Fitting a minibinder to a barstar domain-containing protein

The site on this barstar domain-containing protein posed a mixed chemical problem. Tryptophans and leucines offered greasy surface to cover, but they lay among acids, arginines and amides, which are costly to strip of water unless they find a new partner. Nothing was measured in the lab: all structures and outcomes here were computer predictions.

The target sequence, possibly one domain of a larger protein: MEYSRIKAWVDEWGGRVDYVDYVKRNGDLGVLVAFSRILWPRFVEVGNCVLWDRAYEETNFNLWCDSLSGDARKIEATLNQLRVWQIVESGDAFDDKGAMEFLAACIAKSWKSALRAEFPGRSFDVRIVASEDGPIVTFSVESQ

The 94-residue starting binder: SENLKELRKLMRKYPNGKPDNPEEWKAWQKLFEELLKKLKDDDDDDEDKEELMSIAATLIGLLSKYAKENPEAKKAADLLQKIVKELIKEADDD

Co-folded model of the target and the binder:
């Protein structure tokens, strides 16, 4: 189903517009560019881990390596997490939860494609984890 | 749980930022000290430990950006690291 805020706006215009027009009318270029970077991010290789470049800081990485005894998959899953509420707060609309899930699904699909493009010889487990505050997207290299 | 709710509240209040003053830093440290004490005492098994570790990871990442030049951020990050180690220890003990 179409997200209610977009549908209401389209209905207000008699259906002669669509979600692209919604973005033009209501969008912010800085937000659009930043979100595009979330969808198609840069990755770094550190030790045996592949990390979202935003997730990597040397001191923090070393701390997690120590804490997780060098378990690359656990380190990756821990560091590569993105909580969707970190980028947008849910409001009071009845379908805001569904919209947050849709965003997570899009991010997960985009990350899977981006990882395949950059590391074609490797397989990644990109997944969405439920939480009380909404979905979390993360990834780790697949075992095999 | 109350500790998990409080940590989320801190993250929402200051995404990508740091506290504005020493009192706010001390409040973070005190919350982390109290949580660590509860974990060590084994008095409270109601915490969702996987989610708590997950949020701790996010907060440590935020604080590590400041820890090199901010002693209060370093103290907070060190406390979160101890919390993570305690959570891992409890998972191993069953």
């Amino acid at each position: 189903m179409e997200y209610s805020r977009i549908k209401a706006w389209v209905d207000e215009w008699g259906g002669r517009v669509d979600y692209v027009d919604y973005v033009k009318r209501n969008g912010d270029l800085g937000v659009l560019v930043a979100f595009s970077r979330i969808l198609w991010p840069r990755f770094v290789e550190v030790g045996n881990c592949v990390l979202w470049d935003r997730a990597y800081e040397e001191t923090n990485f070393n701390l997690w390596c120590d804490s997780l005894s060098g378990d690359a998959r656990k380190i990756e899953a821990t560091l590569n997490q993105l909580r969707v509420w970190q980028i947008v707060e849910s409001g009071d609309a009845f379908d805001d939860k569904g919209a947050m899930e849709f965003l997570a699904a899009c991010i997960a699909k985009s990350w899977k494609s981006a990882l395949r493009a950059e590391f074609p010889g490797r397989s990644f487990d990109v997944r969405i984890v439920a939480s009380e505050d909404g979905p979390i997207v993360t990834f780790s290299v697949e075992s095999q | 749980s109350e500790n998990l709710k409080e940590l989320r509240k801190l993250m929402r209040k200051y995404p990508n930022g740091k506290p504005d003053n020493p009192e706010e830093w001390k409040a973070w440290q005190k919350l982390f000290e109290e949580l660590l004490k509860k974990l060590k005492d084994d008095d409270d098994d109601d915490e969702d430990k996987e989610e708590l570790m997950s949020i701790a990871a996010t907060l440590i990442g935020l604080l590590s950006k400041y820890a090199k030049e901010n002693p209060e951020a370093k103290k907070a990050a060190d406390l979160l690291q101890k919390i993570v180690k305690e959570l891992i220890k409890e998972a191993d003990d069953d």

At the start, the binder's first helix laid M11 and R12 against target W85, while its R8 and R12 paired with acidic loop residues. On its third helix, E51 and S54 met target R83, and A57 lay against target W64. Its fourth helix reached target L63, W64 and S67. A script chose the swaps, and each step was built on and compared with the best design so far.

In the first step, introducing S54R, A57V and S64V into the binder lowered its predicted affinity. Binder S54 had hydrogen bonded to target Q81 and R83, A57 had rested on target W64, and S64 had grazed target E57 and N60. The variant could not be placed reliably on the target, so no new contacts could be read. An arginine beside target R83 may have been unwelcome, but the swaps came together and none could be singled out. All were dropped.

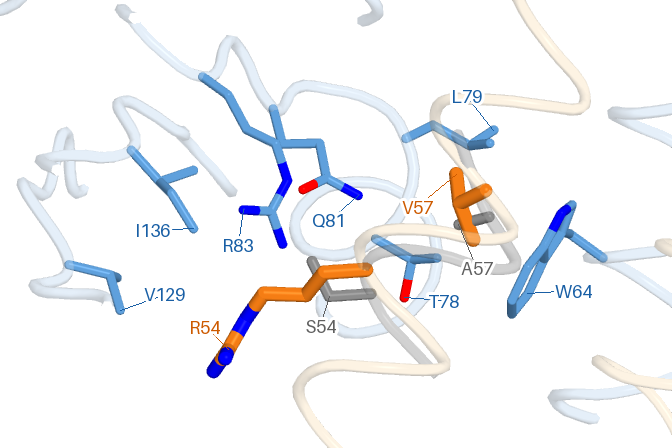
Binder swaps S54R and A57V near target W64, Q81 and R83, with old side chains in gray, new ones in orange and target residues in blue. In every panel, a dashed line is a polar contact in that particular model; the description keeps to bonds found in a majority of the models.

I60H, applied to the starting design, yielded a binder predicted to be tighter. The isoleucine had only brushed target N60, L63 and W64. The histidine settled against target T59, N60 and L63 and hydrogen bonded to N60. Elsewhere, the backbone of binder A57 gained a hydrogen bond to target N60, binder S64 met target E57, and binder V84 reached target L63. A flat ring with polar nitrogens probably suited this half-polar patch better than plain hydrocarbon. H60 was carried forward.

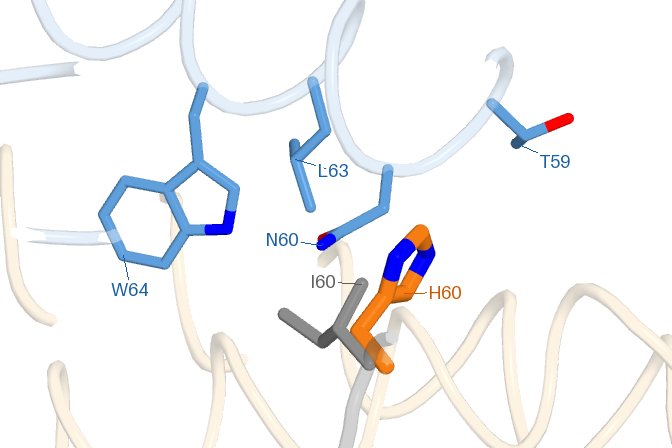
Binder swap I60H with target T59, N60, L63 and W64.

Carrying Q81A on the binder, the modelled complex appeared more stable than the best design so far. Glutamine and alanine both lay against target L63, and the only contact gained was a distant one, between binder R12 and target D133. The contacts therefore explained little, though a methyl group may simply have been a better neighbour for leucine than a longer, polar side chain. A81 was kept.

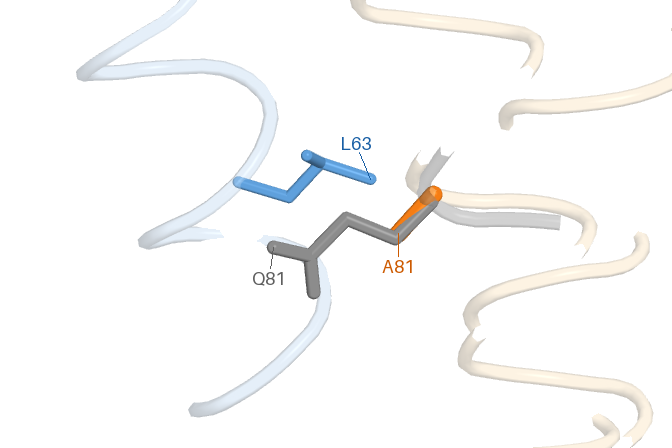
Binder swap Q81A beside target L63.

Introducing E51I, S54G and T58E together raised the binder's predicted affinity. Binder E51 by then only skimmed target R83, whereas I51 nestled against V129, S131 and I136 of the target. G54 gave up the serine's hydrogen bonds to target Q81 and R83 and made only faint contact. Binder T58 had hardly reached the target, but E58 formed salt bridges with target R54 and R83.

Around these swaps, binder E50 gained a salt bridge to target R127 and a backbone hydrogen bond to target Q81, and binder M11 reached target Q86, while binder R8 left target E132. Hydrocarbon against hydrocarbon and an acid between arginines both made chemical sense, but the credit belonged to the set, and all three swaps were carried forward.

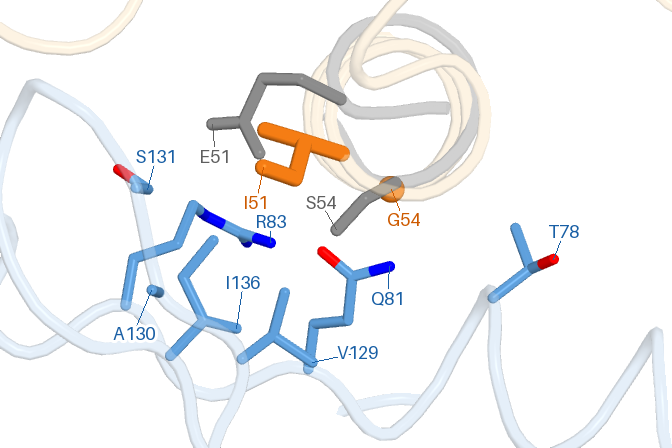
Binder swaps E51I and S54G near target Q81, R83, V129, S131 and I136, with the old binder laid onto the new pose.

A81F, applied to this binder, yielded a far looser complex in the prediction. The phenylalanine still touched target L63, but binder H60 lost its snug fit against target T59 and N60, and binder M11 left target Q86. New contacts from binder R12 and I55 did not compensate. The ring probably needed more room than there was and displaced its neighbours, so alanine stayed.

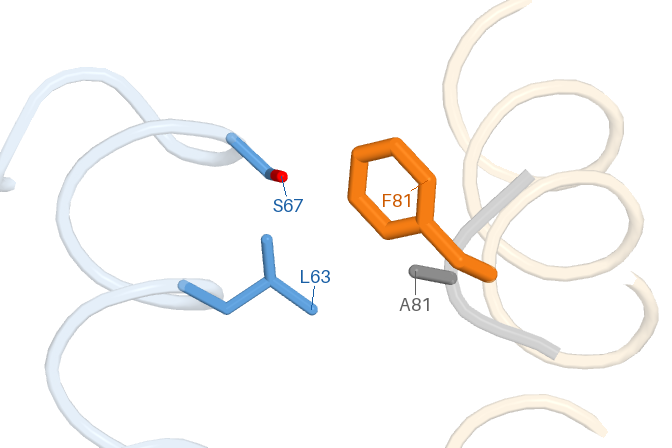
Binder swap A81F with target L63 and S67.

With A81R, the computed complex appeared less stable than the best design so far. Arginine also lay against target L63 and found no salt bridge, while binder M11 lost target Q86 and binder S64 lost target E57. Alanine had now outperformed an amide, an aromatic ring and a positive charge here, which pointed to small size as the likely requirement. The swap was discarded.

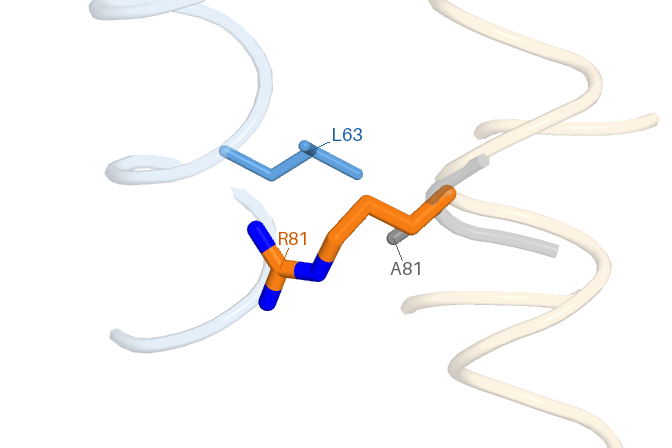
Binder swap A81R beside target L63.

Introducing K5R left the binder's predicted affinity about where it was. The lysine had no consistent contact with the target, and the arginine only brushed target E132. Trading one positive charge for another at the rim apparently mattered little, and K5 was retained.

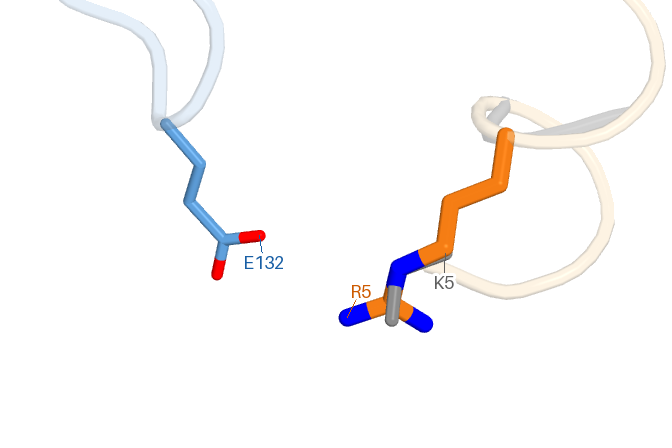
Binder swap K5R near target E132.

M53V yielded a binder computed to be far looser. The methionine had spanned target W64, L68 and T78, whereas valine reached only W64. Both are hydrophobic, so the likely difference was reach: a long, flexible side chain can follow a surface that a short, branched one leaves uncovered. Valine is also less comfortable in a helix. M53 stayed.

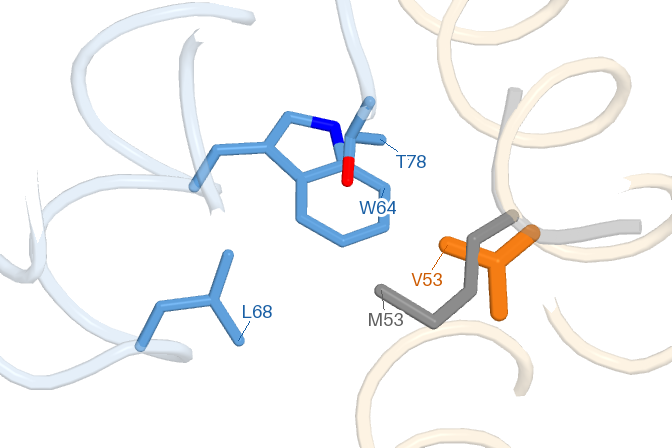
Binder swap M53V with target W64, L68 and T78.

Carrying A57E on the binder, the modelled complex appeared much less stable. The alanine had lain against target W64, with its backbone hydrogen bonded to target N60. The glutamate kept contact with both, reached target T78 and L79, and even formed a salt bridge with target R83. However, binder R8, M11 and E50 lost contacts with target D133, Q86 and Q81, respectively. Forcing a larger, charged group into a mostly greasy spot probably cost more than the new contacts returned, and it was not kept.

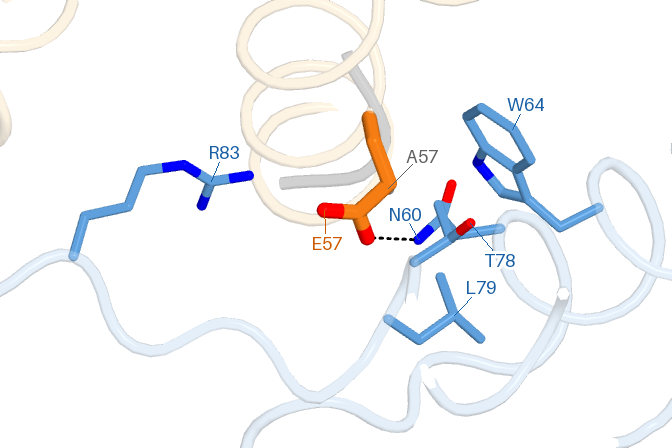
Binder swap A57E with target N60, W64, T78, L79 and R83.

Introducing S64M into the binder lowered its expected affinity. The serine had fitted against target E57 and T59, and methionine held only T59. Farther away, binder K30 and E34 arrived at target W85, bringing E34 close to the like charge of target D133, while binder R8 lost its salt bridge to D133. The longer side chain seemed to have shifted the whole binder, so serine remained.

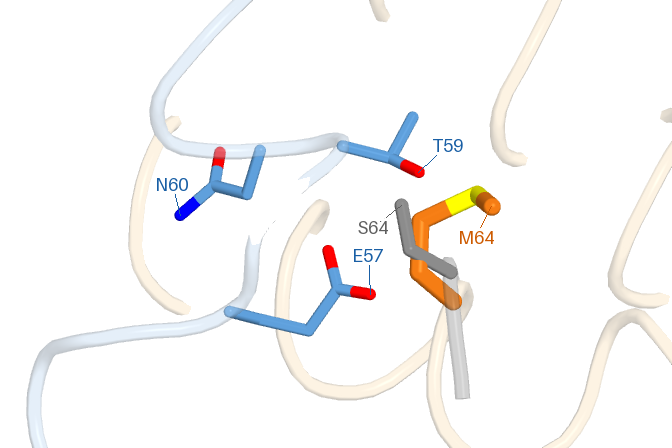
Binder swap S64M with target E57, T59 and N60.

I88R, applied to the binder, gave a looser predicted complex. The isoleucine had covered target W64, S67 and L68. Arginine stayed against S67 and hydrogen bonded to its backbone, but let go of the tryptophan and leucine, and binder M11 and S64 also lost contacts. The polar bond was apparently a poor trade for hydrophobic cover, and I88 was retained.

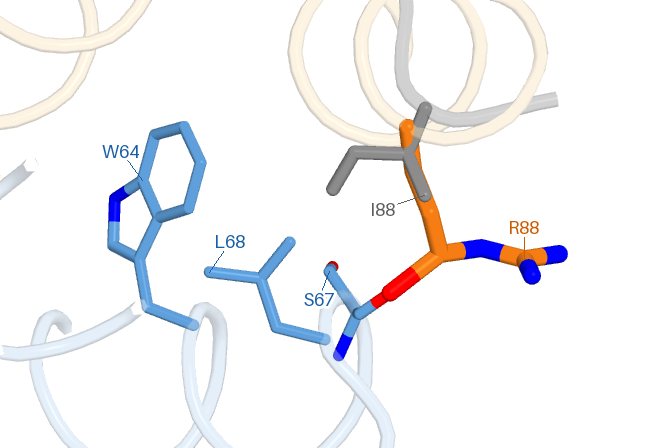
Binder swap I88R with target W64, S67 and L68.

With S64Y, the complex appeared far less stable in the prediction than the best design so far. Like methionine, tyrosine kept target T59 and lost target E57. It also cost binder H60 its contact with target T59, and binder M53 its contact with target T78. Tyrosine has a hydroxyl just as serine does, so bulk was the likelier problem. It was dropped.

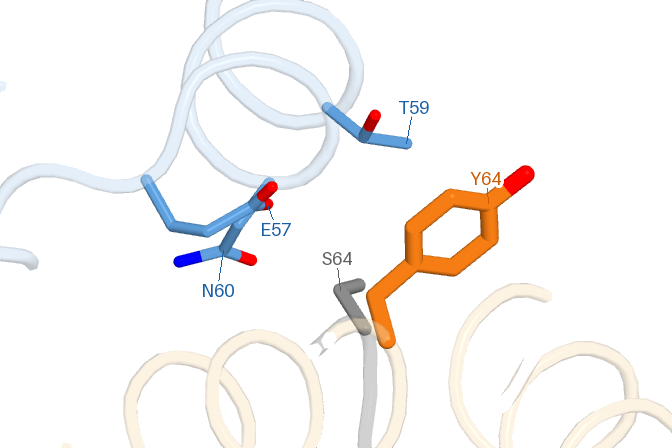
Binder swap S64Y with target E57, T59 and N60.

Introducing A57V, this time alone, sharply lowered the binder's predicted affinity. Valine kept target W64 and added T78, but the backbone hydrogen bond to target N60 disappeared. Binder M53 came off target W64, and binder H60 slid from target T59 and N60 toward W64. New contacts from binder I55 did not make up for this. Since an uncharged replacement had also fared badly, the position seemed to have little room beyond a methyl group, and A57 stayed.

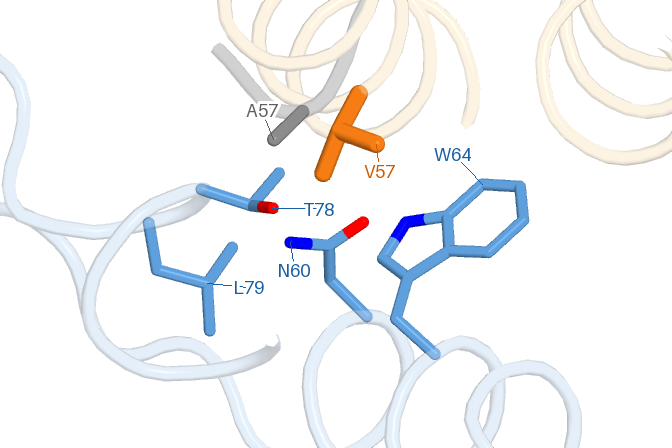
Binder swap A57V with target N60, W64, T78 and L79.

E50D, M53K and A57I, applied together, yielded a binder modelled as far looser. Binder D50 lost the glutamate's links to target Q81 and R127, and binder K53 made no lasting contact where methionine had covered target W64, L68 and T78. Binder I57 preserved the alanine's contacts, though binder I51, S64 and V84 each lost some of theirs. A shortened acid, a charge facing a greasy patch and extra bulk were all plausible culprits. None was isolated, and the set was discarded.

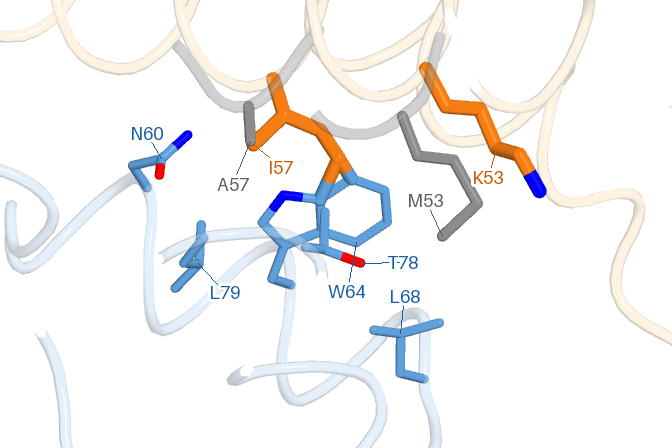
Binder swaps A57I and M53K with target N60, W64, L68, T78 and L79.

Carrying G54K, S64K and K65N, the computed complex appeared much less stable. Binder G54 had sat lightly by target T78, Q81 and R83, S64 against target E57 and T59, and K65 against target E57. The variant had no trustworthy placement, so contacts could not explain the result. Long lysines in place of small residues may have crowded the interface, and none of the swaps was kept.

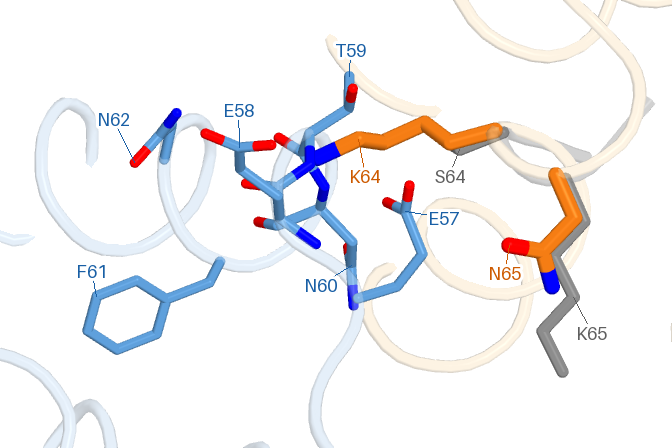
Binder swaps S64K and K65N near target E57, T59 and N60, with the variant laid onto the earlier design's pose.

Introducing K65L kept the binder's predicted affinity roughly unchanged. Leucine leaned on target E57 just as lysine had, which suggested that the lysine's charge contributed little despite its acidic neighbour. With no clear gain, K65 remained.

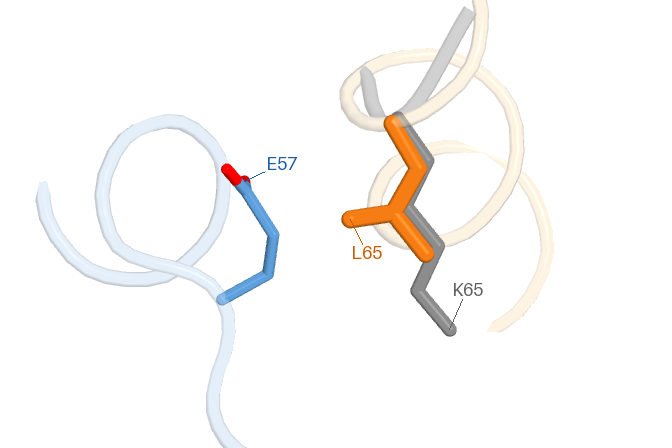
Binder swap K65L beside target E57.

M11L, E50K and I51T, applied together, yielded a binder expected to be looser. Binder L11 held target W85 but lost Q86. Binder K50 gave up the salt bridge to target R127 and only grazed target Q81. Binder T51 merely skimmed target S131, where isoleucine had also covered V129 and I136. The charge reversal and the lost hydrophobic cover could both have hurt, but their shares were unknown. The set was dropped.

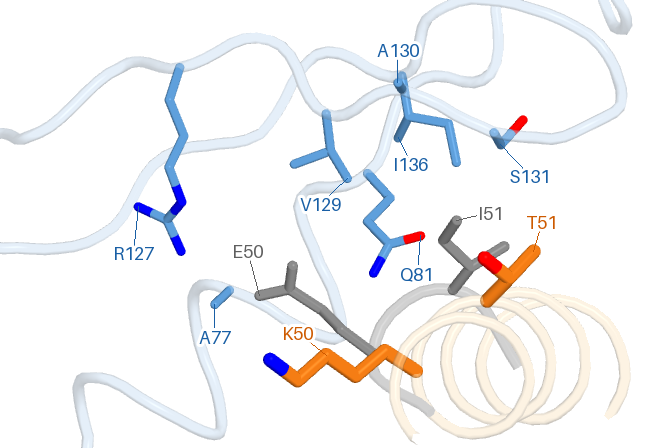
Binder swaps I51T and E50K with target Q81, R127, V129, S131 and I136.

The best design overall carried E51I, S54G, T58E, I60H and Q81A. It was predicted to bind far better than the start, with a confidently modelled interface.

Its sequence: SENLKELRKLMRKYPNGKPDNPEEWKAWQKLFEELLKKLKDDDDDDEDKEILMGIAAELHGLLSKYAKENPEAKKAADLLAKIVKELIKEADDD

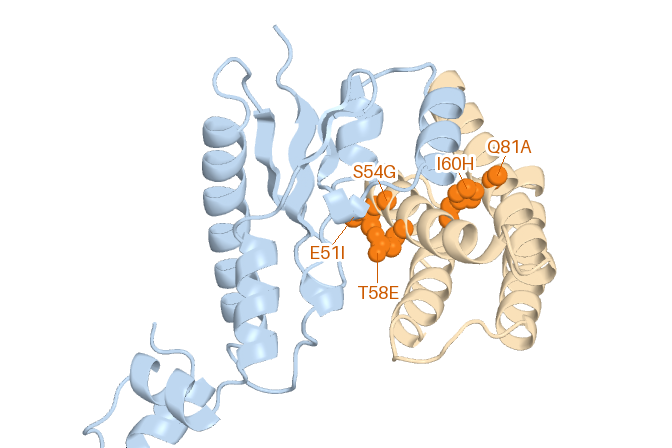
The whole final complex, with the target in pale blue, the binder in pale orange and the side chains that differ from the start as orange spheres.

The predictions favored a binder that covered the target's W64, L63 and L68 with well-sized hydrophobic side chains: a long methionine at binder position 53 and isoleucine at 88, alongside V84. They favored histidine at binder 60, where it could both lie against target N60 and hydrogen bond to it. Small residues did best at the close approaches, with alanine at binder 57 and 81 and serine at 64.

With support only from combined swaps, they also favored isoleucine at binder 51 against target V129 and I136, glycine at 54, and glutamates at 50 and 58 facing target R127, R54 and R83. Binder R8, M11 and R12 held the patch around target W85, E89 and D133, while binder positions 5 and 65 tolerated the swaps tried. The changes to avoid, by these predictions, were added bulk at binder 57, 64 or 81, a shortened side chain at 53, and a charge at 88, even when the swap brought a new hydrogen bond or salt bridge.